The starting design is a 91-residue helical minibinder, modelled against methylmalonyl-CoA epimerase from Bacteroidota. All structures and outcomes here are computed predictions, with no experiment behind them.

Target: MHHIEHIGIAVKSLAASQPLFETLLNTNCYKTETVEGEGVNTAFFKVGETKVELLQSIHEDGVIGKFILNKGEGIHHIAFAVENLREEIARLKAAGFRILNEEPKAGADNKWVCFLHPKDTNSVLVELCEERK

Starting design: GEEEDKELLDELRELFRELFGKGISEKFVLELFRKFKELARREYEKDPDADISLEKVENVLYGLNPSLAFLPEDEFRKTVTKIKKKVQKLR

Here is the predicted structure of the unmutated complex.
């Protein structure tokens, strides 16, 4: 693993949280993206090599809405950049981690992505991501 | 056939709405349906008597949204079991 590529934070409102994080991080959101498959609007901040992603559910009963209802606003997932996603999947599967999507999928920001089940990682949803070539 | 597929799609749509929220677009409902048809086709091509694992059904759903892993396990498993039964009729 190279570095923490991003941290995703579930928020009730981008309109409220985006200005808050602009002030906190002393930088502007550099990109917004709607990820329809995940049912979220996302705001991106860059802090060194790591991104902070604020995630608002498009619909209240969507998956991020359900997350907030059950756990409140807060850190939703942590993503680690890897050089070879398929090799990391194989290594982690052999080590006993449950891989949620064994076939890498297209993610935000031109990445291939894979996730680990949070029950194996102390209730933290872990993402692994690789740059798409 | 086509009539049975239409009924299964309608039933699956409601199960998908239960998991992903009522606002899931028809685009993604159809994408999931297509992926489940392909899963069934692959499984029954290998073994006409296959019992499609819950994990394979879960992996299709997680492929759309991994946040489903935060749903209460018993609730999620119950819905996935219903989805599996419909998927096995798609052969």
């Amino acid at each position: 693993m190279h570095h923490i590529e991003h941290i995703g934070i579930a928020v009730k409102s981008l309109a409220a949280s985006q200005p808050l994080f602009e002030t906190l991080l002393n930088t502007n959101c550099y990109k917004t993206e709607t990820v329809e498959g995940e049912g979220v609007n996302t705001a991106f901040f860059k802090v060194g090599e790591t991104k902070v992603e604020l995630l608002q559910s498009i619909h209240e009963d969507g998956v991020i809405g359900k997350f907030i209802l059950n756990k409140g606003e807060g850190i939703h997932h942590i993503a680690f950049a890897v050089e070879n996603l398929r090799e990391e999947i194989a290594r982690l599967k052999a080590a006993g981690f449950r891989i949620l999507n064994e076939e890498p999928k297209a993610g935000a920001d031109n990445k291939w992505v894979c996730f680990l089940h949070p029950k194996d990682t102390n209730s933290v949803l872990v993402e692994l991501c690789e740059e798409r070539k | 056939g086509e009539e049975e597929d239409k009924e299964l799609l309608d039933e699956l749509r409601e199960l998908f709405r239960e998991l992903f929220g009522k606002g899931i677009s028809e685009k993604f409902v159809l994408e999931l349906f297509r992926k489940f048809k392909e899963l069934a086709r692959r499984e029954y091509e290998k073994d006409p008597d296959a019992d499609i694992s819950l994990e394979k059904v879960e992996n299709v759903l997680y492929g759309l949204n991994p946040s489903l892993a935060f749903l209460p396990e018993d609730e999620f498993r119950k819905t996935v079991t219903k989805i599996k039964k419909k998927v096995q009729k798609l052969r």

The binder's short fourth helix lies against target L100, F115 and P118 and the target helix carrying V63 and F67. The end of its first helix and the following loop make backbone hydrogen bonds to target H59, D61 and K66. Each step mutates the best design so far.

## Step 1: position 73

Q: Binder E73 forms a salt bridge with target K119. What affinity change is expected for E to R at position 73?

A: A large predicted decrease. The bridge disappears and R73 sits near target R98, so repulsion between positive charges may contribute.

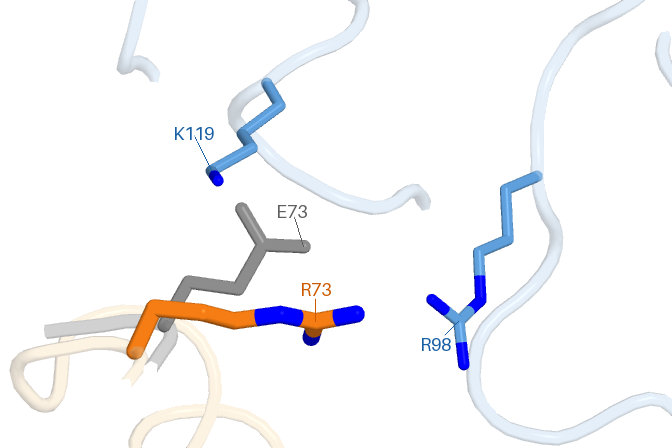
E to R at position 73 beside target R98 and K119, with the old side chain gray, the new orange and target residues blue. The close-ups each come from a single predicted structure, whose polar contacts are dashed; the text follows the consensus of the predictions, so the two can differ.

## Step 2: positions 23, 28 and 66

Q: Binder G23 hydrogen-bonds through its backbone to target H59, F28 rests on target E36 and G37, and P66 on target F115. Which way, if any, would G to L at position 23, F to T at 28 and P to I at 66 move binding?

A: Sharply downward, in the prediction. No reliable bound arrangement emerges. Glycine and proline both shape the backbone, but no single mutation can be blamed.

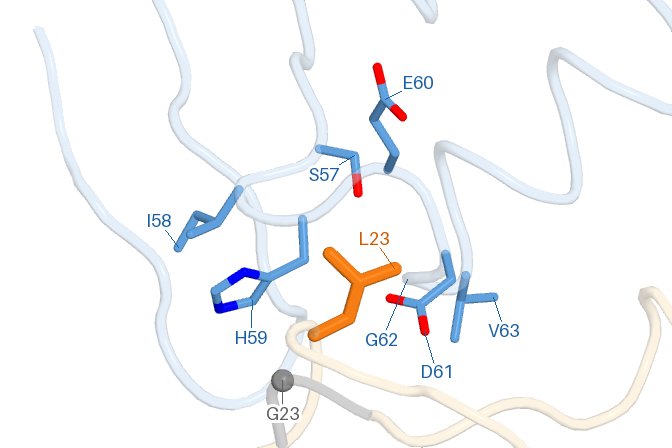
G to L at position 23, overlaid on the earlier pose near target H59 and D61.

## Step 3: positions 20, 62 and 68

Q: Binder F20 and L68 graze target V63, while Y62 lies against target L100. Can you tell how binding shifts with F to Q at position 20, Y to E at 62 and L to R at 68?

A: Predicted binding falls steeply, and the binder's placement becomes uncertain. Together these mutations probably put too much polarity beside hydrophobic surface.

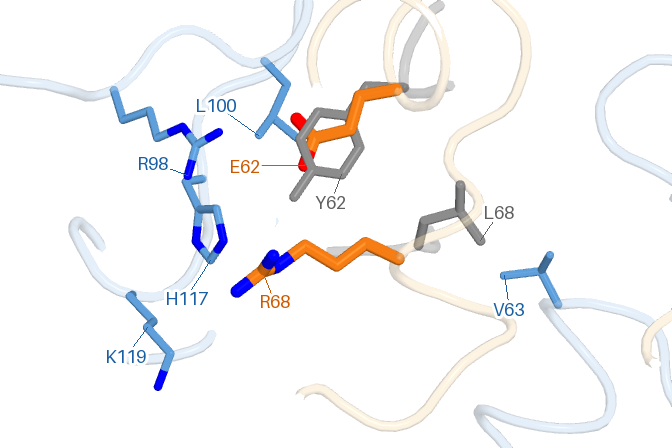
Y to E at position 62 and L to R at 68, overlaid on the earlier pose near target V63 and L100.

## Step 4: position 19

Q: Binder L19 makes a backbone hydrogen bond to target K66. Is L to D at position 19 likely to be harmful?

A: Yes, likely harmful. That bond survives, but binder G23 loses its bond to target H59 and binder N65 leaves target V63. Leucine may help position this region.

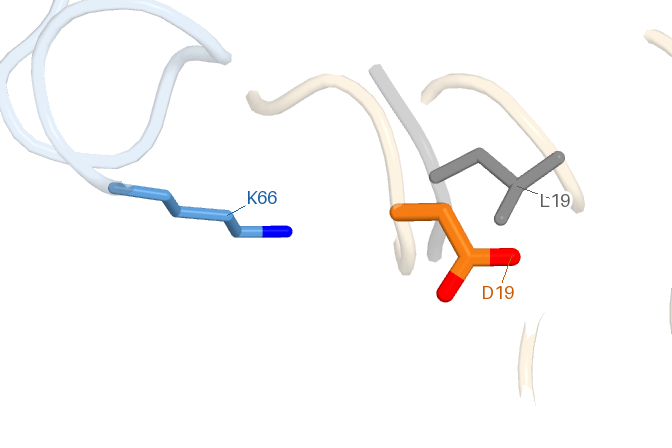
L to D at position 19, with target K66.

## Step 5: position 64

Q: Binder L64 rests on target G37. Does L to K at position 64 cost anything?

A: No, predicted binding holds. The lysine only brushes target K105, and binder F28 leaves target G37, suggesting that packing there matters little.

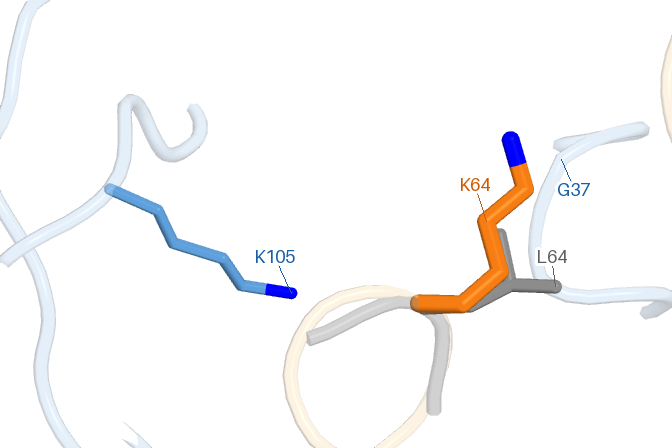
L to K at position 64, with target G37 and K105.

## Step 6: positions 62, 64 and 73

Q: Binder Y62, L64 and E73 meet target L100, G37 and K119, respectively. Would Y to F at position 62, L to Q at 64 and E to K at 73 disrupt binding?

A: No, it looks undisturbed in the model. F62 touches target L100 and H117, Q64 makes only glancing contact, and K73 has no steady partner. Losing the salt bridge therefore seems insufficient to explain step 1.

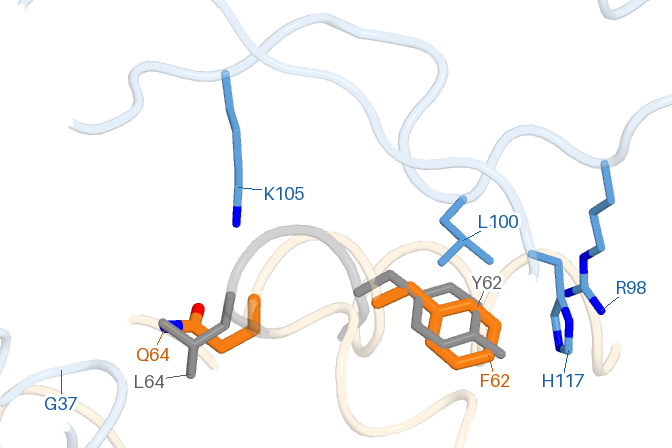
Y to F at position 62 and L to Q at 64, with target G37, L100 and H117.

## Step 7: position 66

Q: Binder P66 sits against target F115. What affinity change is expected for P to M at position 66?

A: A large predicted decrease, with no dependable docking. Proline's compact, rigid ring may set the start of the fourth helix, which could also account for step 2.

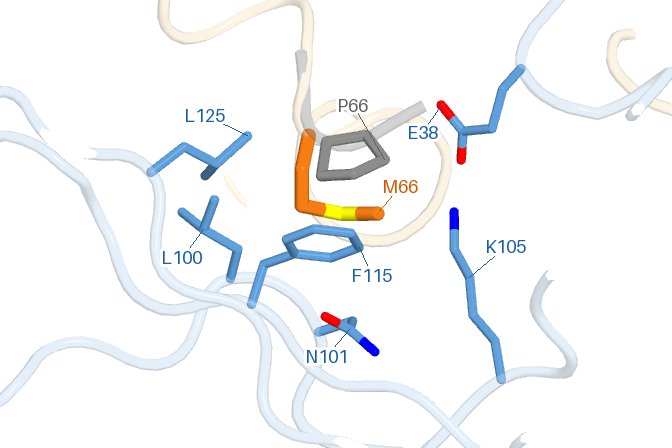
P to M at position 66, with target L100, K105 and F115.

## Step 8: position 64

Q: Binder L64 touches target G37. In what direction, if any, would L to F at position 64 move binding?

A: It stays put in the prediction. The ring merely skims target G37, E38 and K105, apparently finding no pocket.

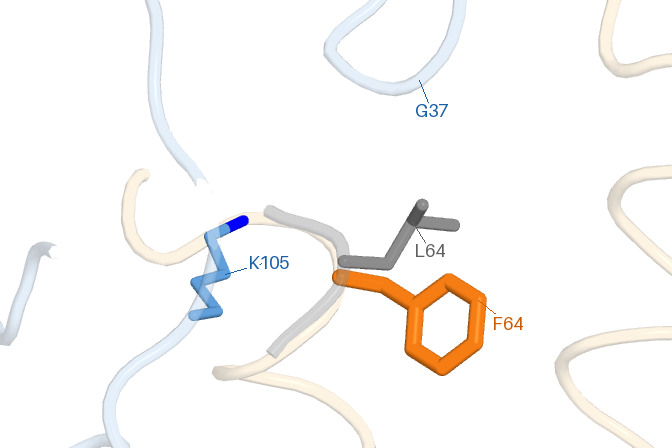
L to F at position 64, with target G37 and K105.

## Step 9: position 28

Q: Binder F28 covers target E36 and G37. How does binding shift, if at all, with F to S at position 28?

A: The model shows no real shift. Serine scarcely reaches target G37 and binder G23 loses its bond to target H59, so both contacts seem dispensable.

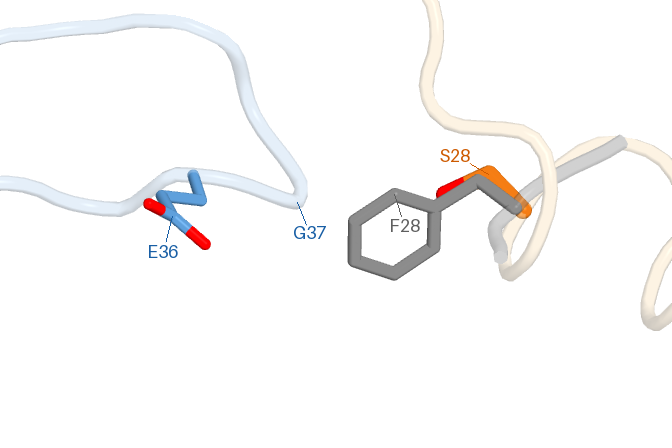
F to S at position 28, with target E36 and G37.

## Step 10: positions 59, 64 and 70

Q: Binder N59 grazes target I99 and L100, L64 meets target G37, and F70 nestles among target F67, K71, H76, P118 and L125. Are N to S at position 59, L to F at 64 and F to M at 70 likely to be harmful?

A: No, a large gain is predicted, and all three are carried forward. M70 keeps target F67, P118 and L125, F64's backbone bonds to target K105, and S59 brushes target L100. Binder P66 gains target L100 and K105. Flexible methionine may let the helix settle better, but credit cannot be assigned; F64 alone was neutral.

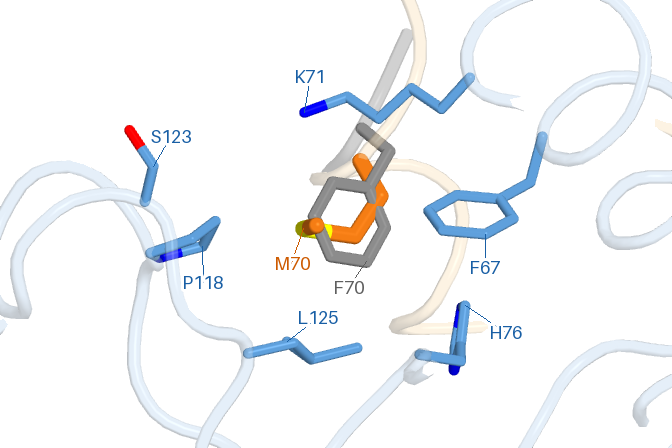
F to M at position 70, with target F67, H76, P118 and L125.

## Step 11: position 71

Q: Binder L71 leans on target K66. Does L to V at position 71 cost any binding?

A: No cost is predicted. Valine touches target V63 and K66, so a smaller hydrophobic side chain seems adequate.

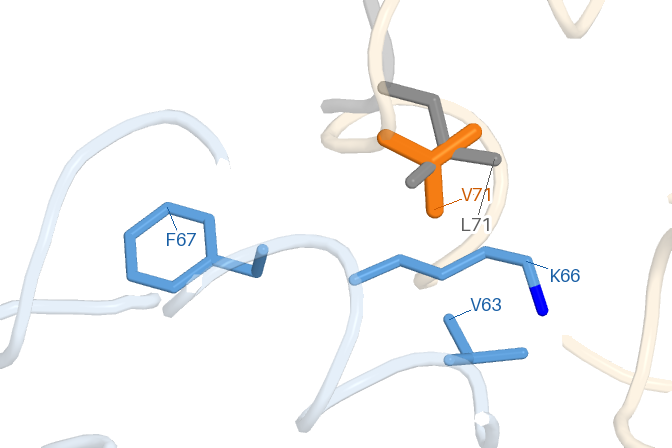
L to V at position 71, with target V63 and K66.

## Step 12: position 62

Q: Binder Y62 lies on target L100. Would Y to W at position 62 disrupt binding?

A: No, modelled binding is about the same. Tryptophan reaches target L100 and H117, as phenylalanine did, suggesting that various aromatic rings fit.

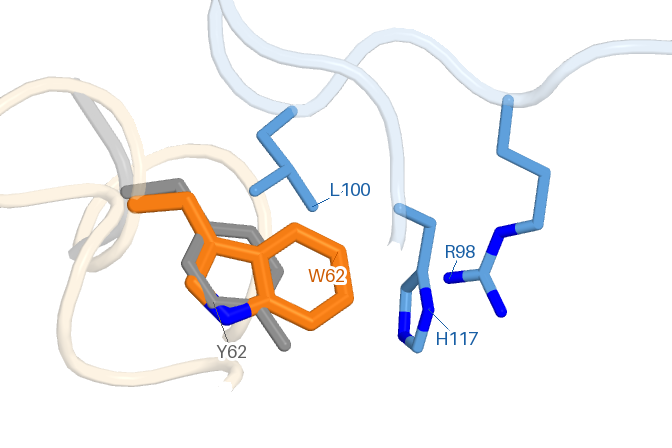
Y to W at position 62, with target L100 and H117.

## Step 13: position 19

Q: Binder L19 bonds through its backbone to target K66. What affinity change is expected for L to Y at position 19?

A: A predicted decrease. The bond persists and binder F28 and L71 gain packing, so the contacts do not explain the loss.

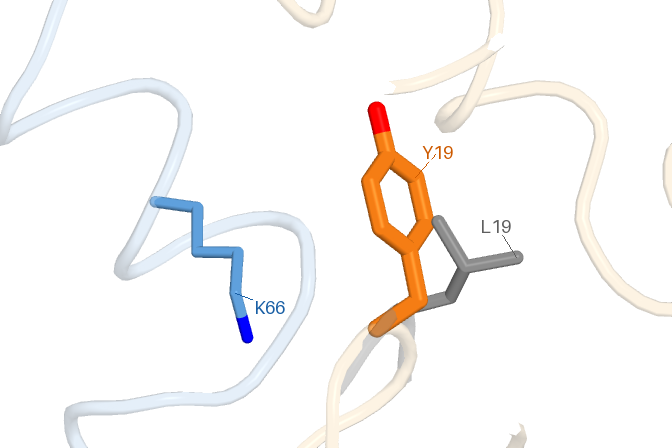
L to Y at position 19, with target K66.

## Step 14: positions 18, 22 and 62

Q: Binder E18 and K22 make backbone bonds to target K66 and D61, respectively, and Y62 meets target L100. Which way, if any, would E to W at position 18, K to H at 22 and Y to L at 62 move binding?

A: Far downward, by prediction. W18 and L62 keep their partners, but H22 loses target D61, and binder L19 and N65 lose their bonds to target K66 and E38. The disturbed hydrogen bonding may be responsible, though no mutation is isolated.

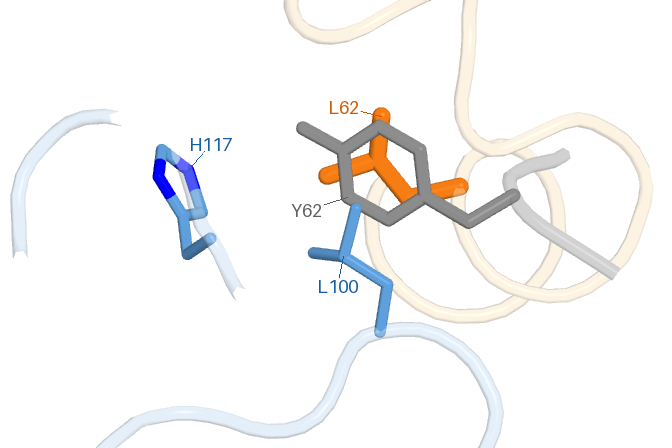
Y to L at position 62, with target L100 and H117.

## Step 15: position 19

Q: Binder L19 still holds target K66 through its backbone. How does binding shift with L to D at position 19 in this newer design?

A: It shifts strongly downward in the model. D19 forms a salt bridge with target K66, but binder K22 loses its bond to target D61 and binder N65 leaves target V63. Since tyrosine also fares worse, leucine's particular shape probably matters.

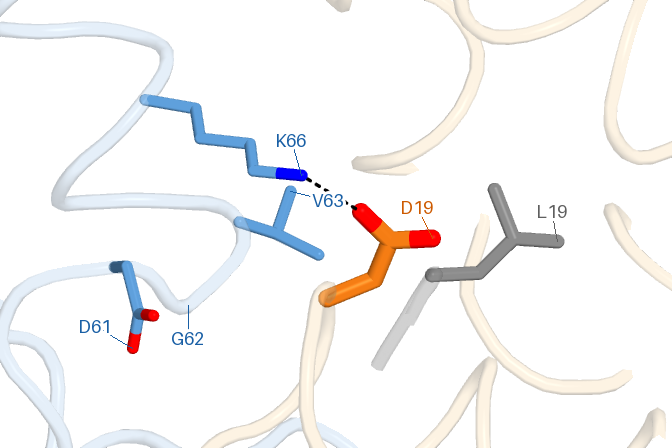
L to D at position 19, with the old binder overlaid on the new pose near target D61, V63 and K66.

## Step 16: position 67

Q: Binder S67 now only grazes target V63, I64, H76 and L125. Is S to Y at position 67 likely to be harmful?

A: No, likely beneficial, and it is kept. Tyrosine packs against target E38, L55, I64, H76, H77 and F115, apparently filling a pocket that serine leaves mostly empty.

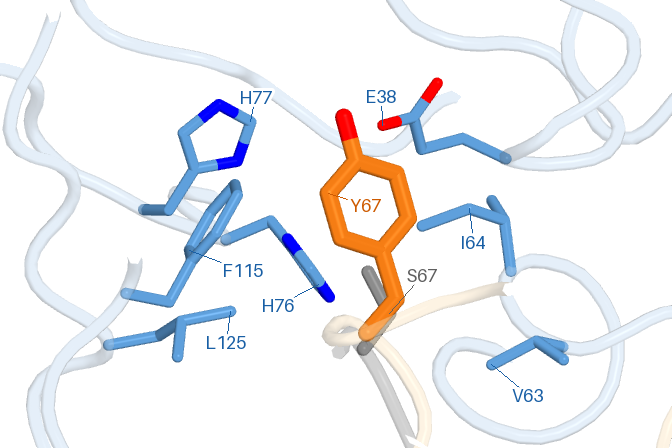
S to Y at position 67, with target E38, I64, H76, H77 and F115.

## What the target wants

The best design overall carries S59, F64, Y67 and M70, and is predicted to bind far better than the start.

Final design: GEEEDKELLDELRELFRELFGKGISEKFVLELFRKFKELARREYEKDPDADISLEKVESVLYGFNPYLAMLPEDEFRKTVTKIKKKVQKLR

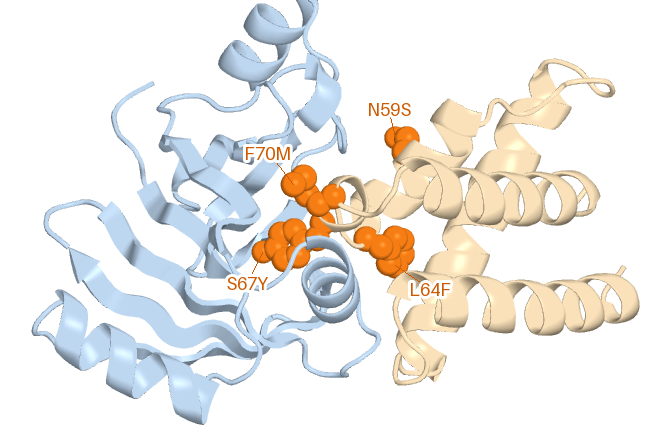
The final complex, with the target pale blue, the binder pale orange and mutated side chains as orange spheres.

The predictions favor an interface centered on the binder's fourth helix: proline at 66 against target F115, tyrosine at 67 in the pocket by target H76 and H77, and a hydrophobic residue at 70 on target F67, P118 and L125. Methionine serves there, though it was never tried alone.

They also favor leucine at binder position 19, intact backbone bonds to target D61 and K66, and an aromatic ring at 62 over target L100. Binder positions 28 and 64 look tolerant, and 71 accepts valine. The changes to avoid are replacing binder L19 or P66, putting arginine at 73, and making 20, 62 and 68 polar together.